The target is a TonB C-terminal domain-containing protein from Rhodanobacteraceae.

Target sequence: MNTKSRRLAQTLVLAMAAMSAAPLLAQSNERMVGPEQIQSYWIMLNTKVDADIPNSGSNMDKPGCVAVSYMIGSDGVPQNVTVRKVVPQSGLDAVAKSVVKNFRYGPALKNNTHEPVNTYFIVPFNLPADPAQRQSIVNACKLTGYDQA

Starting minibinder: MLRFEIPKSSDVEEEGDEIVALVPESLTDAIIAEARRLGRVAISVEPYGKDDFVEIRFKPSTDPRLPRLSDEEAAEELREFLRAQQ

Predicted starting complex, target first:
Amino acid sequence: MNTKSRRLAQTLVLAMAAMSAAPLLAQSNERMVGPEQIQSYWIMLNTKVDADIPNSGSNMDKPGCVAVSYMIGSDGVPQNVTVRKVVPQSGLDAVAKSVVKNFRYGPALKNNTHEPVNTYFIVPFNLPADPAQRQSIVNACKLTGYDQA
Amino acid sequence: MLRFEIPKSSDVEEEGDEIVALVPESLTDAIIAEARRLGRVAISVEPYGKDDFVEIRFKPSTDPRLPRLSDEEAAEELREFLRAQQ
């Protein structure tokens, strides 16, 4: 009987994600980790991802990006997949959502608890060859608040 | 249909007297060769996830002619090697 397990969480929560030991929030308030740090928690197993193309949409050929937020569940599967930014406005939001729904993750080596984590991904579209222009487009889709790594 | 290439991910950590690496399967031979150069030998290679990745465990080589890097030094060299494969 491991009665000492209560010292990390002052709350007895039976959720599968013991990450409910997050100190001040309900078990559904997982930490917010950006794309630069997510590999400390979850390793993306995909090397390529196919996406569905809608039959119609504006600006589908314009350089741009879409920011998509999601929670990586304890099974490594994205949940709550939500489009946060579309730059410029286009029908590429549906494509980006389809891409992220196909992501699959395995826990990083130090993620022994399989902690669910909120993150986001910037899906680029039609990027120009010039590195500075590519970076400028991607930067327009950066989100704030993903700094709890 | 559009196909998106995903940047390669990896992870390297020390576990006891082993170094453990999570790498794309395509890098298996390369990381085993580099680890050998660093005085580490692979003792297992296991699928990780759906065959796109492998988990490789390394132990120090018993060959006295190879470098005697600490686990921390060898792990950091492997991280640098993998970063260069991006």
């Amino acid at each position: 009987m491991n009665t000492k397990s209560r010292r990390l969480a002052q709350t007895l929560v039976l959720a599968m994600a013991a990450m409910s030991a997050a100190p001040l929030l309900a078990q559904s308030n997982e930490r917010m980790v950006g794309p630069e740090q997510i590999q400390s928690y979850w390793i993306m197993l995909n090397t390529k991802v196919d996406a569905d193309i809608p039959n119609s949409g504006s600006n589908m050929d314009k350089p741009g990006c879409v920011a998509v937020s999601y929670m990586i569940g304890s099974d490594g599967v994205p949940q709550n997949v939500t489009v946060r930014k579309v730059v410029p406005q286009s029908g590429l939001d549906a494509v980006a959502k389809s891409v992220v729904k196909n992501f699959r993750y395995g826990p990083a080596l130090k993620n022994n608890t399989h902690e669910p984590v909120n993150t986001y991904f910037i899906v680029p579209f039609n990027l120009p060859a010039d590195p500075a222009q590519r970076q400028s487009i991607v930067n327009a889709c950066k989100l704030t608040g993903y700094d709890q790594a | 249909m559009l196909r998106f290439e995903i940047p390669k991910s990896s992870d390297v950590e020390e576990e006891g007297d082993e170094i453990v690496a999570l790498v794309p399967e395509s890098l298996t031979d390369a990381i085993i060769a580099e680890a050998r150069r660093l005085g580490r030998v692979a003792i297992s290679v296991e699928p990780y996830g759906k065959d796109d990745f492998v988990e490789i465990r390394f132990k120090p080589s018993t060959d006295p002619r190879l470098p005697r890097l600490s686990d921390e030094e060898a792990a950091e060299e492997l991280r640098e090697f993998l970063r260069a494969q991006q």

All structures here, and the effect of every substitution, are computed predictions rather than measurements.

The first variant puts Asp51Gly and Asp52Glu into a binder loop where neither aspartate has a steady contact with the target. Predicted affinity increases, and both substitutions are carried forward. Gly51 makes no steady contact and Glu52 only grazes target Leu45, so the contacts explain little. Glycine may let the loop settle more comfortably, but the two changes can't be separated.

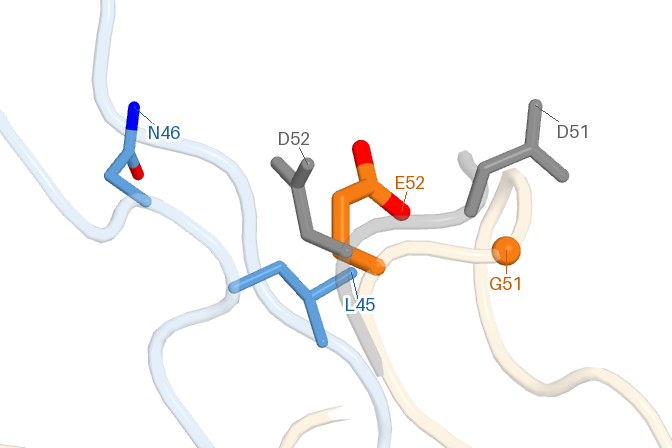
Asp51Gly and Asp52Glu near target Leu45 and Asn46, with old side chains in gray, new ones in orange and target residues in blue. Dashes in these pictures mark polar contacts in a single prediction; some don't hold up in repeat predictions, and the text doesn't count them.

Next come Leu2Met and Ile31Val. Binder Leu2, in the first strand, pairs its backbone with target Ala51 and packs against Ala51, Ile53 and Phe125, while binder Ile31 is a helix residue with no steady contact. Computed binding stays about level, so the running best is unchanged. Met2 keeps the backbone hydrogen bond and the Ile53 contact, which may be what this position mainly needs.

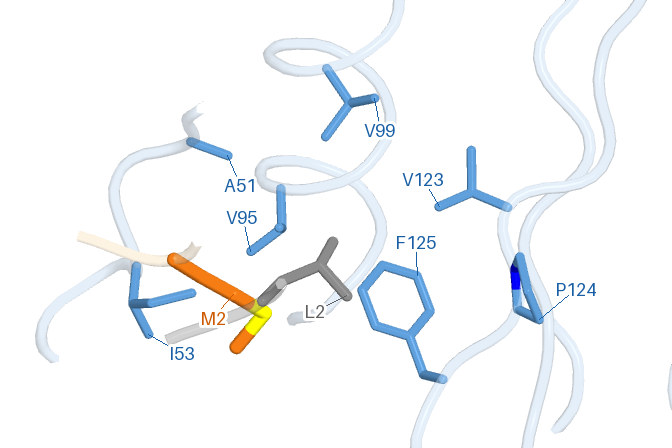
Leu2Met with target residues including Ala51, Ile53 and Phe125.

Leu2Ile changes the same strand residue, together with Ser9Ala at a loop serine that brushes target Ile43 and Met44. Predicted affinity hardly moves, and neither is kept. Ile2 reproduces the leucine's contacts and Ala9 remains peripheral, so the target probably sees much the same surface.

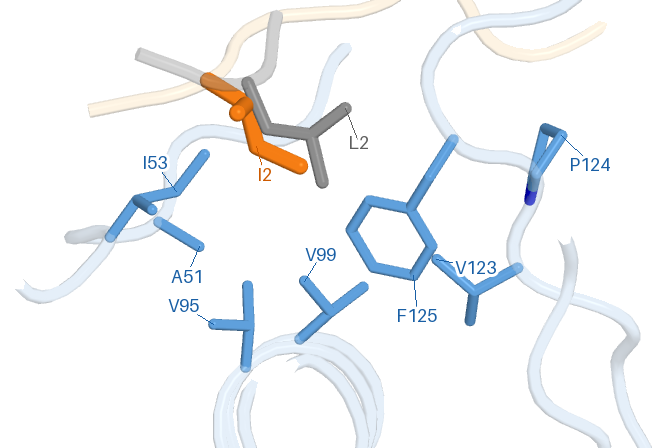
Leu2Ile beside target Ala51, Ile53, Phe125 and their neighbors.

Arg3Ala and Glu13Asp alter two strand residues that form salt bridges: Arg3 with target Asp50, and Glu13 with target Lys110, where it also rests against Leu109. There is no real change in computed binding, and the running best stands. The shorter Asp13 keeps the glutamate's contacts, whereas Ala3 loses its bridge. That bridge seems dispensable here, though a new contact between binder Ser9 and target Ile43 could be compensating.

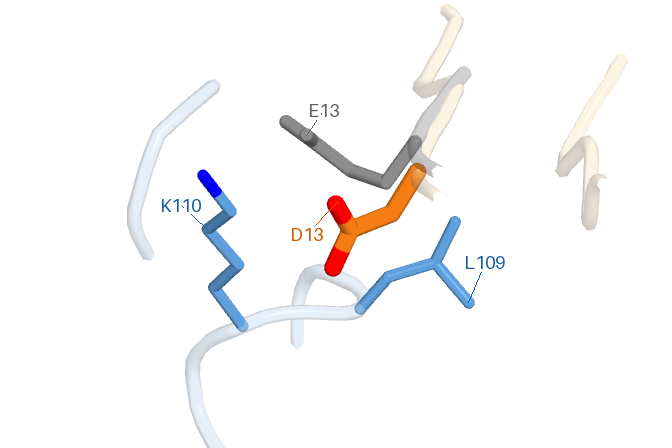
Glu13Asp next to target Leu109 and Lys110.

Another variant combines Phe4Met, Ser10Tyr and Glu13Trp. Binder Phe4 pairs its backbone with target Val49 and packs against Val49 and Phe121, Ser10 skims target Ile43, and Glu13 holds the bridge to target Lys110. Predicted affinity decreases sharply, and the variant is dropped. The binder can no longer be placed reliably, so there are no new contacts to read. Taking an aromatic ring off a hydrophobic patch and replacing an acid with a bulky indole are both plausible causes.

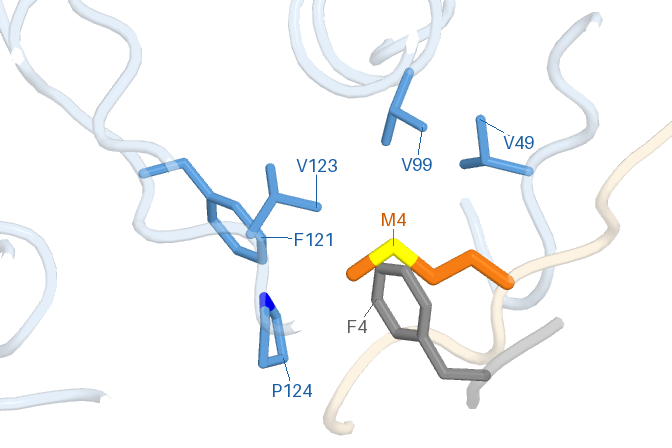
Phe4Met among target Val49, Val99, Phe121, Val123 and Pro124.

Now take Asp11Gly, Tyr48Arg and Phe53Leu. Asp11, in the binder's second strand, hydrogen bonds to the backbone of target Leu109. The loop residue Tyr48 does the same with target Pro107 while lying against Leu45 and Gly106, and Phe53, in the fifth strand, covers target Ile43 and Leu45. Computed binding goes far down, with no dependable model of the complex, and nothing is kept. The loss of two hydrogen-bonding side chains may contribute, as may glycine's tendency to loosen a strand.

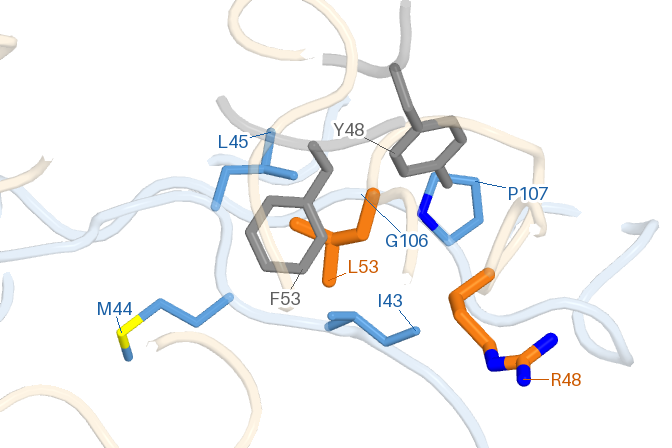
Phe53Leu and Tyr48Arg with target Ile43, Met44, Leu45, Gly106 and Pro107.

Ile6Ala comes with Ser44Gly and Glu52Asp. Binder Ile6, just past the first strand, nestles against target Met44 and the stretch from Asn46 to Val49, with a backbone hydrogen bond to Thr47. Binder Ser44 has no steady contact, and Glu52 just reaches target Leu45. Predicted affinity decreases, so the variant is set aside. Ala6 keeps the backbone bond but loses target Met44, Lys48 and Val49, while Asp52 makes only glancing contacts. Lost hydrophobic packing is the likely cost, although a glycine in the fourth strand could also hurt the fold.

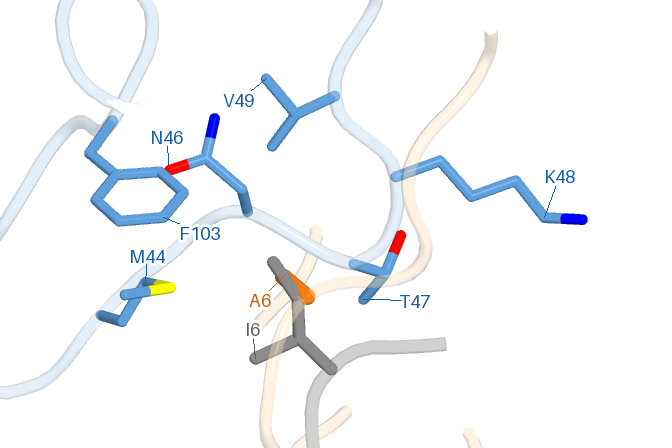
Ile6Ala against target Met44, Asn46 through Val49, and Phe103.

With Arg3Lys and Gly49Ala, the binder changes the arginine bridging to target Asp50 and a loop glycine that lightly meets target Leu45. Computed binding goes down, and neither is retained. Lys3 touches Asp50 without forming the bridge, and Ala49 packs against Leu45 while binder Tyr48 loses that contact. Since the earlier Ala3 variant tolerated losing the bridge, the disturbed loop is a reasonable suspect.

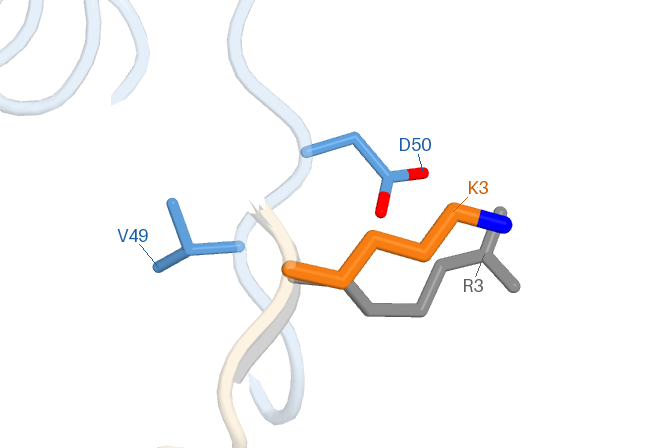
Arg3Lys beside target Val49 and Asp50.

Phe4Leu, Ile6Arg and Tyr48Val replace the ring lying on target Val49 and Phe121, the isoleucine against target Met44, and the tyrosine bonded to target Pro107. The result is a large decrease in predicted affinity, and the running best stays. No trustworthy bound arrangement emerges. A charged arginine probably suits the isoleucine's largely nonpolar site poorly, especially with two aromatic contacts shrinking at once.

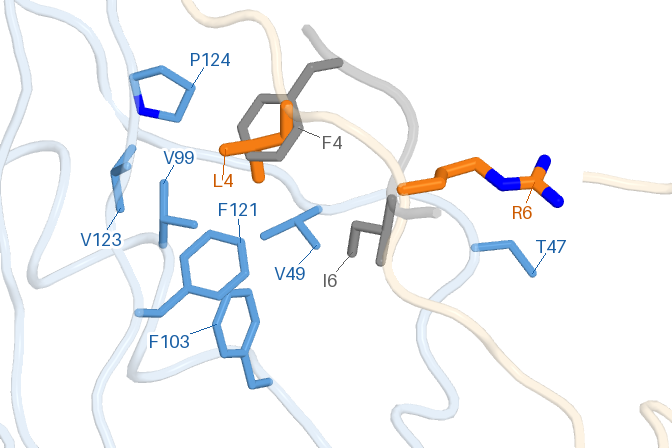
Phe4Leu and Ile6Arg with target residues including Thr47, Val49, Phe103 and Phe121.

Glu14Val and Phe53Val each put a valine into a binder strand. Glu14 has no steady target contact, and Phe53 sits on target Ile43 and Leu45. Computed binding goes up, making this the running best. Val14 still makes no steady contact, Val53 packs only against Leu45, and binder Phe4 trades target Val49 for Ala51. These contacts don't account for the gain. Valine favors strand geometry, so either substitution may steady the binder's sheet.

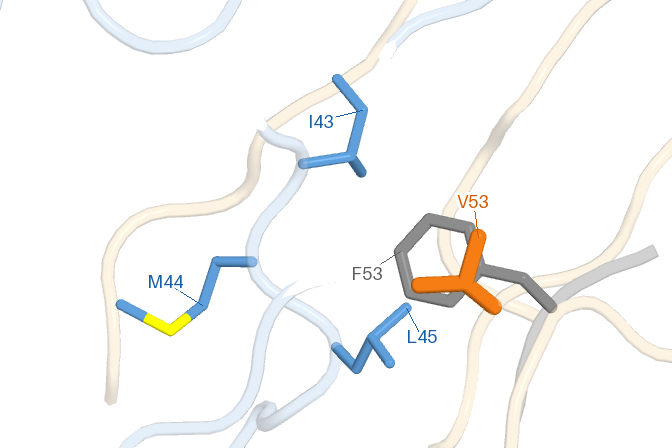
Phe53Val near target Ile43, Met44 and Leu45.

On that background come Arg3Tyr, Pro7Ile and Asp11Trp. Binder Arg3 bridges to target Asp50 and now also lies against Lys48, the loop residue Pro7 rests on target Phe121, and Asp11 contacts target Ile43 and bonds to the Leu109 backbone. Predicted affinity decreases steeply, and all three are discarded. The binder's position becomes uncertain. Tryptophan can't accept a hydrogen bond as aspartate does and may crowd the site, but the other two substitutions could matter as well.

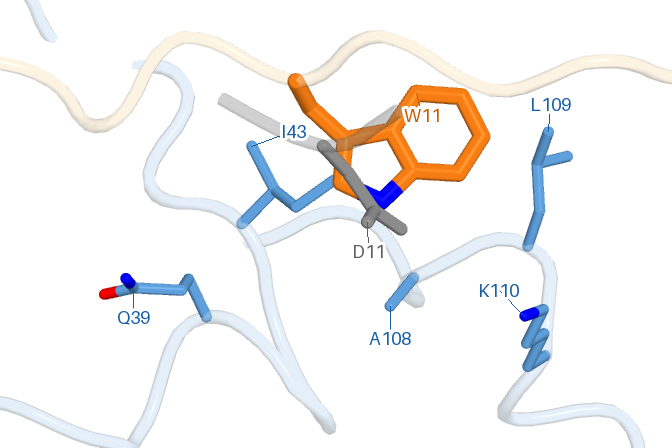
Asp11Trp with target Gln39, Ile43, Ala108, Leu109 and Lys110.

Leu2Ile returns alongside Ser10Leu and Glu15Trp. Binder Leu2 now packs only against target Ile53, keeping its backbone bond to Ala51. Ser10 grazes target Gln39 and Ile43, and Glu15, in the second strand, grazes target Leu109. Computed binding goes down, so none is adopted. Yet Ile2 keeps its contacts, the Leu10 backbone bonds to Gln39, and Trp15 leans on Leu109. The contacts don't explain the loss, though large hydrophobic groups left partly exposed might.

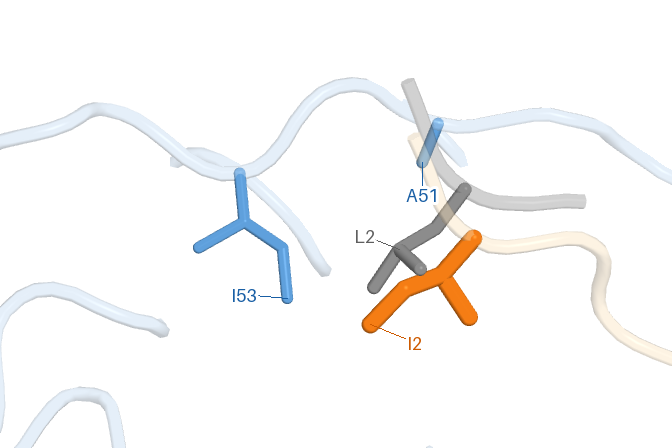
Leu2Ile next to target Ala51 and Ile53.

The next variant carries Met1Tyr, Arg3Tyr and Gly51Met. Binder Met1 and Arg3 both engage target Asp50, by packing and by salt bridge respectively, and Gly51 brushes target Leu45. Predicted affinity decreases, leaving the running best in place. Tyr1 moves to target Asp52, Tyr3 keeps only target Lys48, and Met51 reaches target Leu45 and Arg104. Meanwhile binder Phe4 gains target Phe121 but loses Ala51, Val95 and Phe125. The first strand may be seated less well, or the loop may miss its glycine.

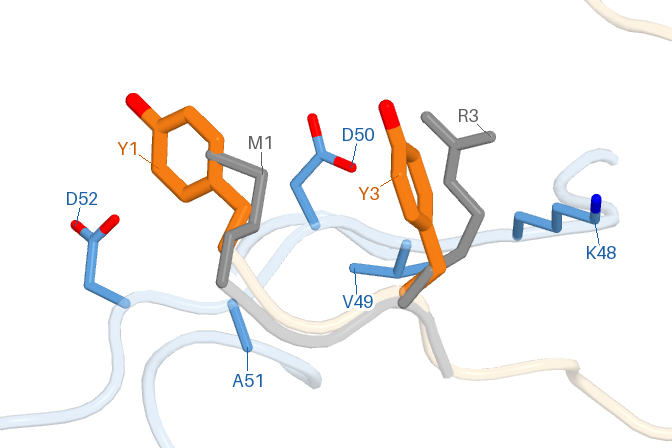
Arg3Tyr and Met1Tyr along target Lys48 through Asp52.

Ser9Met and Asp11Met exchange two short polar side chains that hydrogen bond to the target's backbone, at Met44 and Leu109 respectively. Computed binding goes down a long way, and the pair is rejected. No reliable complex is predicted, plausibly because methionine is longer and a poor replacement for either bond. This adds to the suspicion that Asp11 matters, without isolating it.

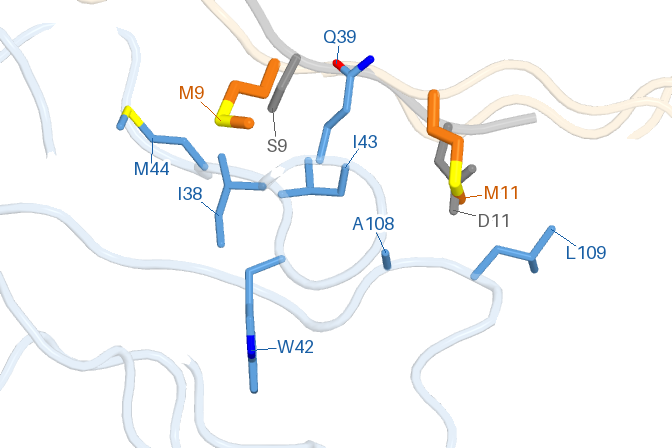
Ser9Met and Asp11Met with target residues including Gln39, Ile43, Met44 and Leu109.

Ser10Tyr and Glu15Ile revisit the binder residues that skim target Gln39, Ile43 and Leu109. Predicted affinity is essentially unchanged, and neither goes forward. The Tyr10 backbone bonds to Gln39 and Ile15 packs against Leu109, so extra contacts at this rim seem to buy little. Tyrosine being tolerated here also points to Phe4Met or Glu13Trp as the likelier problem in the earlier Ser10Tyr variant.

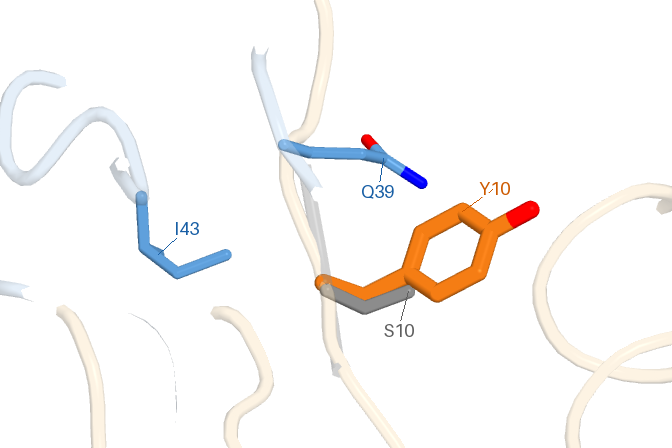
Ser10Tyr beside target Gln39 and Ile43.

Tyr48Glu and Glu52Asp share a binder loop. Tyr48 lies on target Gly106 and bonds to the Pro107 backbone. Glu52 by now pairs its backbone with target Leu45 and both packs against and hydrogen bonds to target Thr47. Computed binding holds about steady, and the running best is retained. Asp52 preserves those contacts, while Glu48 gives up the tyrosine's and settles on Leu45. The tyrosine's hydrogen bond therefore looks replaceable, perhaps helped by repacking of binder Leu2 and Phe4.

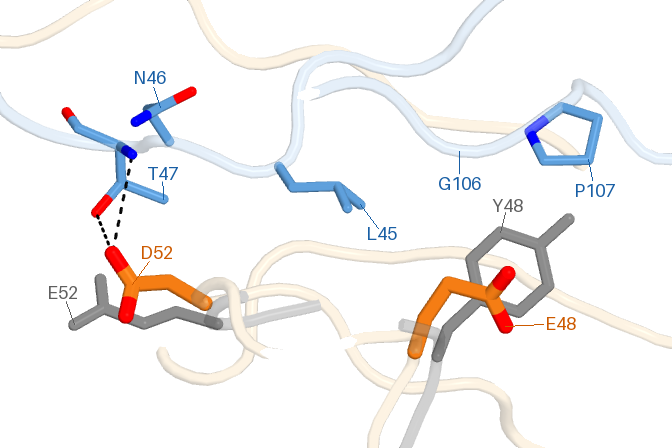
Glu52Asp and Tyr48Glu with target Leu45, Asn46, Thr47, Gly106 and Pro107.

Leu2Met and Glu13Asp are then combined with Pro24His. Binder Leu2 meets target Ala51 and Ile53, Glu13 meets target Leu109 and Lys110, and Pro24, in the third strand, has no steady contact. Predicted affinity increases, and all three are kept. Met2 and Asp13 reproduce the old contacts, and His24 only brushes target Thr47. Elsewhere, binder Ile6 trades target Lys48 for Phe121, Ser9 gains target Ile43, and the positive charge of Arg3 no longer sits close to that of target Lys48. Leu2Met and Glu13Asp each appeared in neutral variants, so removing a proline from a strand is a tempting explanation, but it isn't tested alone.

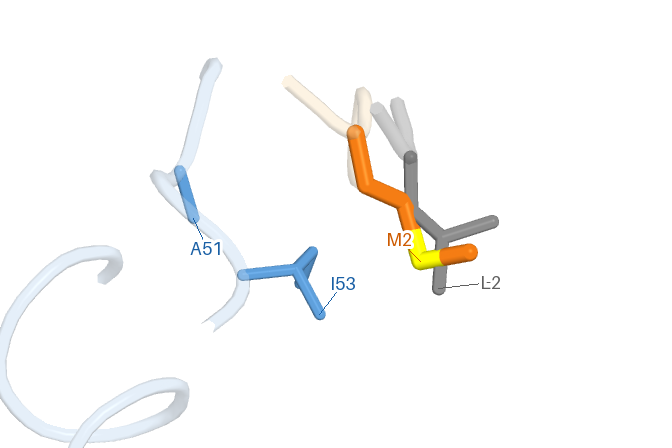
Leu2Met beside target Ala51 and Ile53.

That variant is the best overall, with predicted affinity far above the start. It carries Leu2Met, Glu13Asp, Glu14Val, Pro24His, Asp51Gly, Asp52Glu and Phe53Val.

Final sequence: MMRFEIPKSSDVDVEGDEIVALVHESLTDAIIAEARRLGRVAISVEPYGKGEVVEIRFKPSTDPRLPRLSDEEAAEELREFLRAQQ

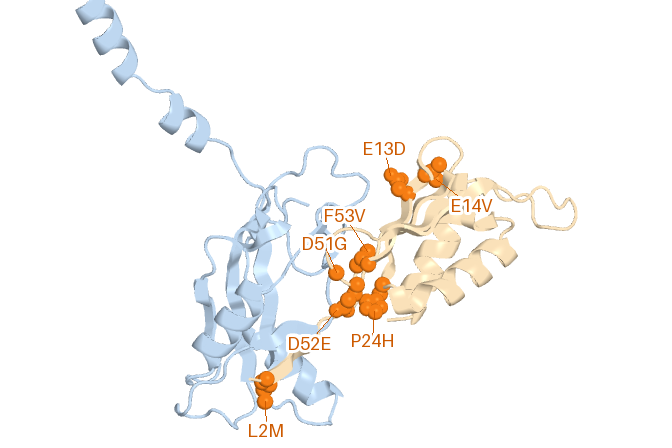
The whole final complex, with the target in pale blue, the binder in pale orange and side chains that differ from the start as orange spheres.

For this target, the predictions favor a binder strand whose backbone at positions 2, 4 and 6 pairs with target Ala51, Val49 and Thr47, backed by hydrophobic side chains. Position 2 accepts leucine, isoleucine or methionine against target Ile53. Phenylalanine is favored at 4, against target Val95, Val99, Val123 and Phe125, and isoleucine at 6, against target Met44, Phe103 and Phe121.

Around target Leu109 and Lys110, they favor binder Asp11 for its bond to the target backbone, either acid at 13, and the nonpolar Val20 and Leu22, which are never varied. Along target Ile43 to Thr47, they favor a small residue at binder position 9, glycine at 51, an acid at 52 and a compact hydrophobic residue at 53. Binder Arg3 and Tyr48 appear more negotiable, and strand-friendly residues outside the main contacts may help.

The changes to avoid are shrinking Phe4, shrinking or charging Ile6, replacing Asp11, and adding bulk at the rim just to gain contacts. Every variant changes several residues at once, so each of these preferences is an inference from the pattern of predictions.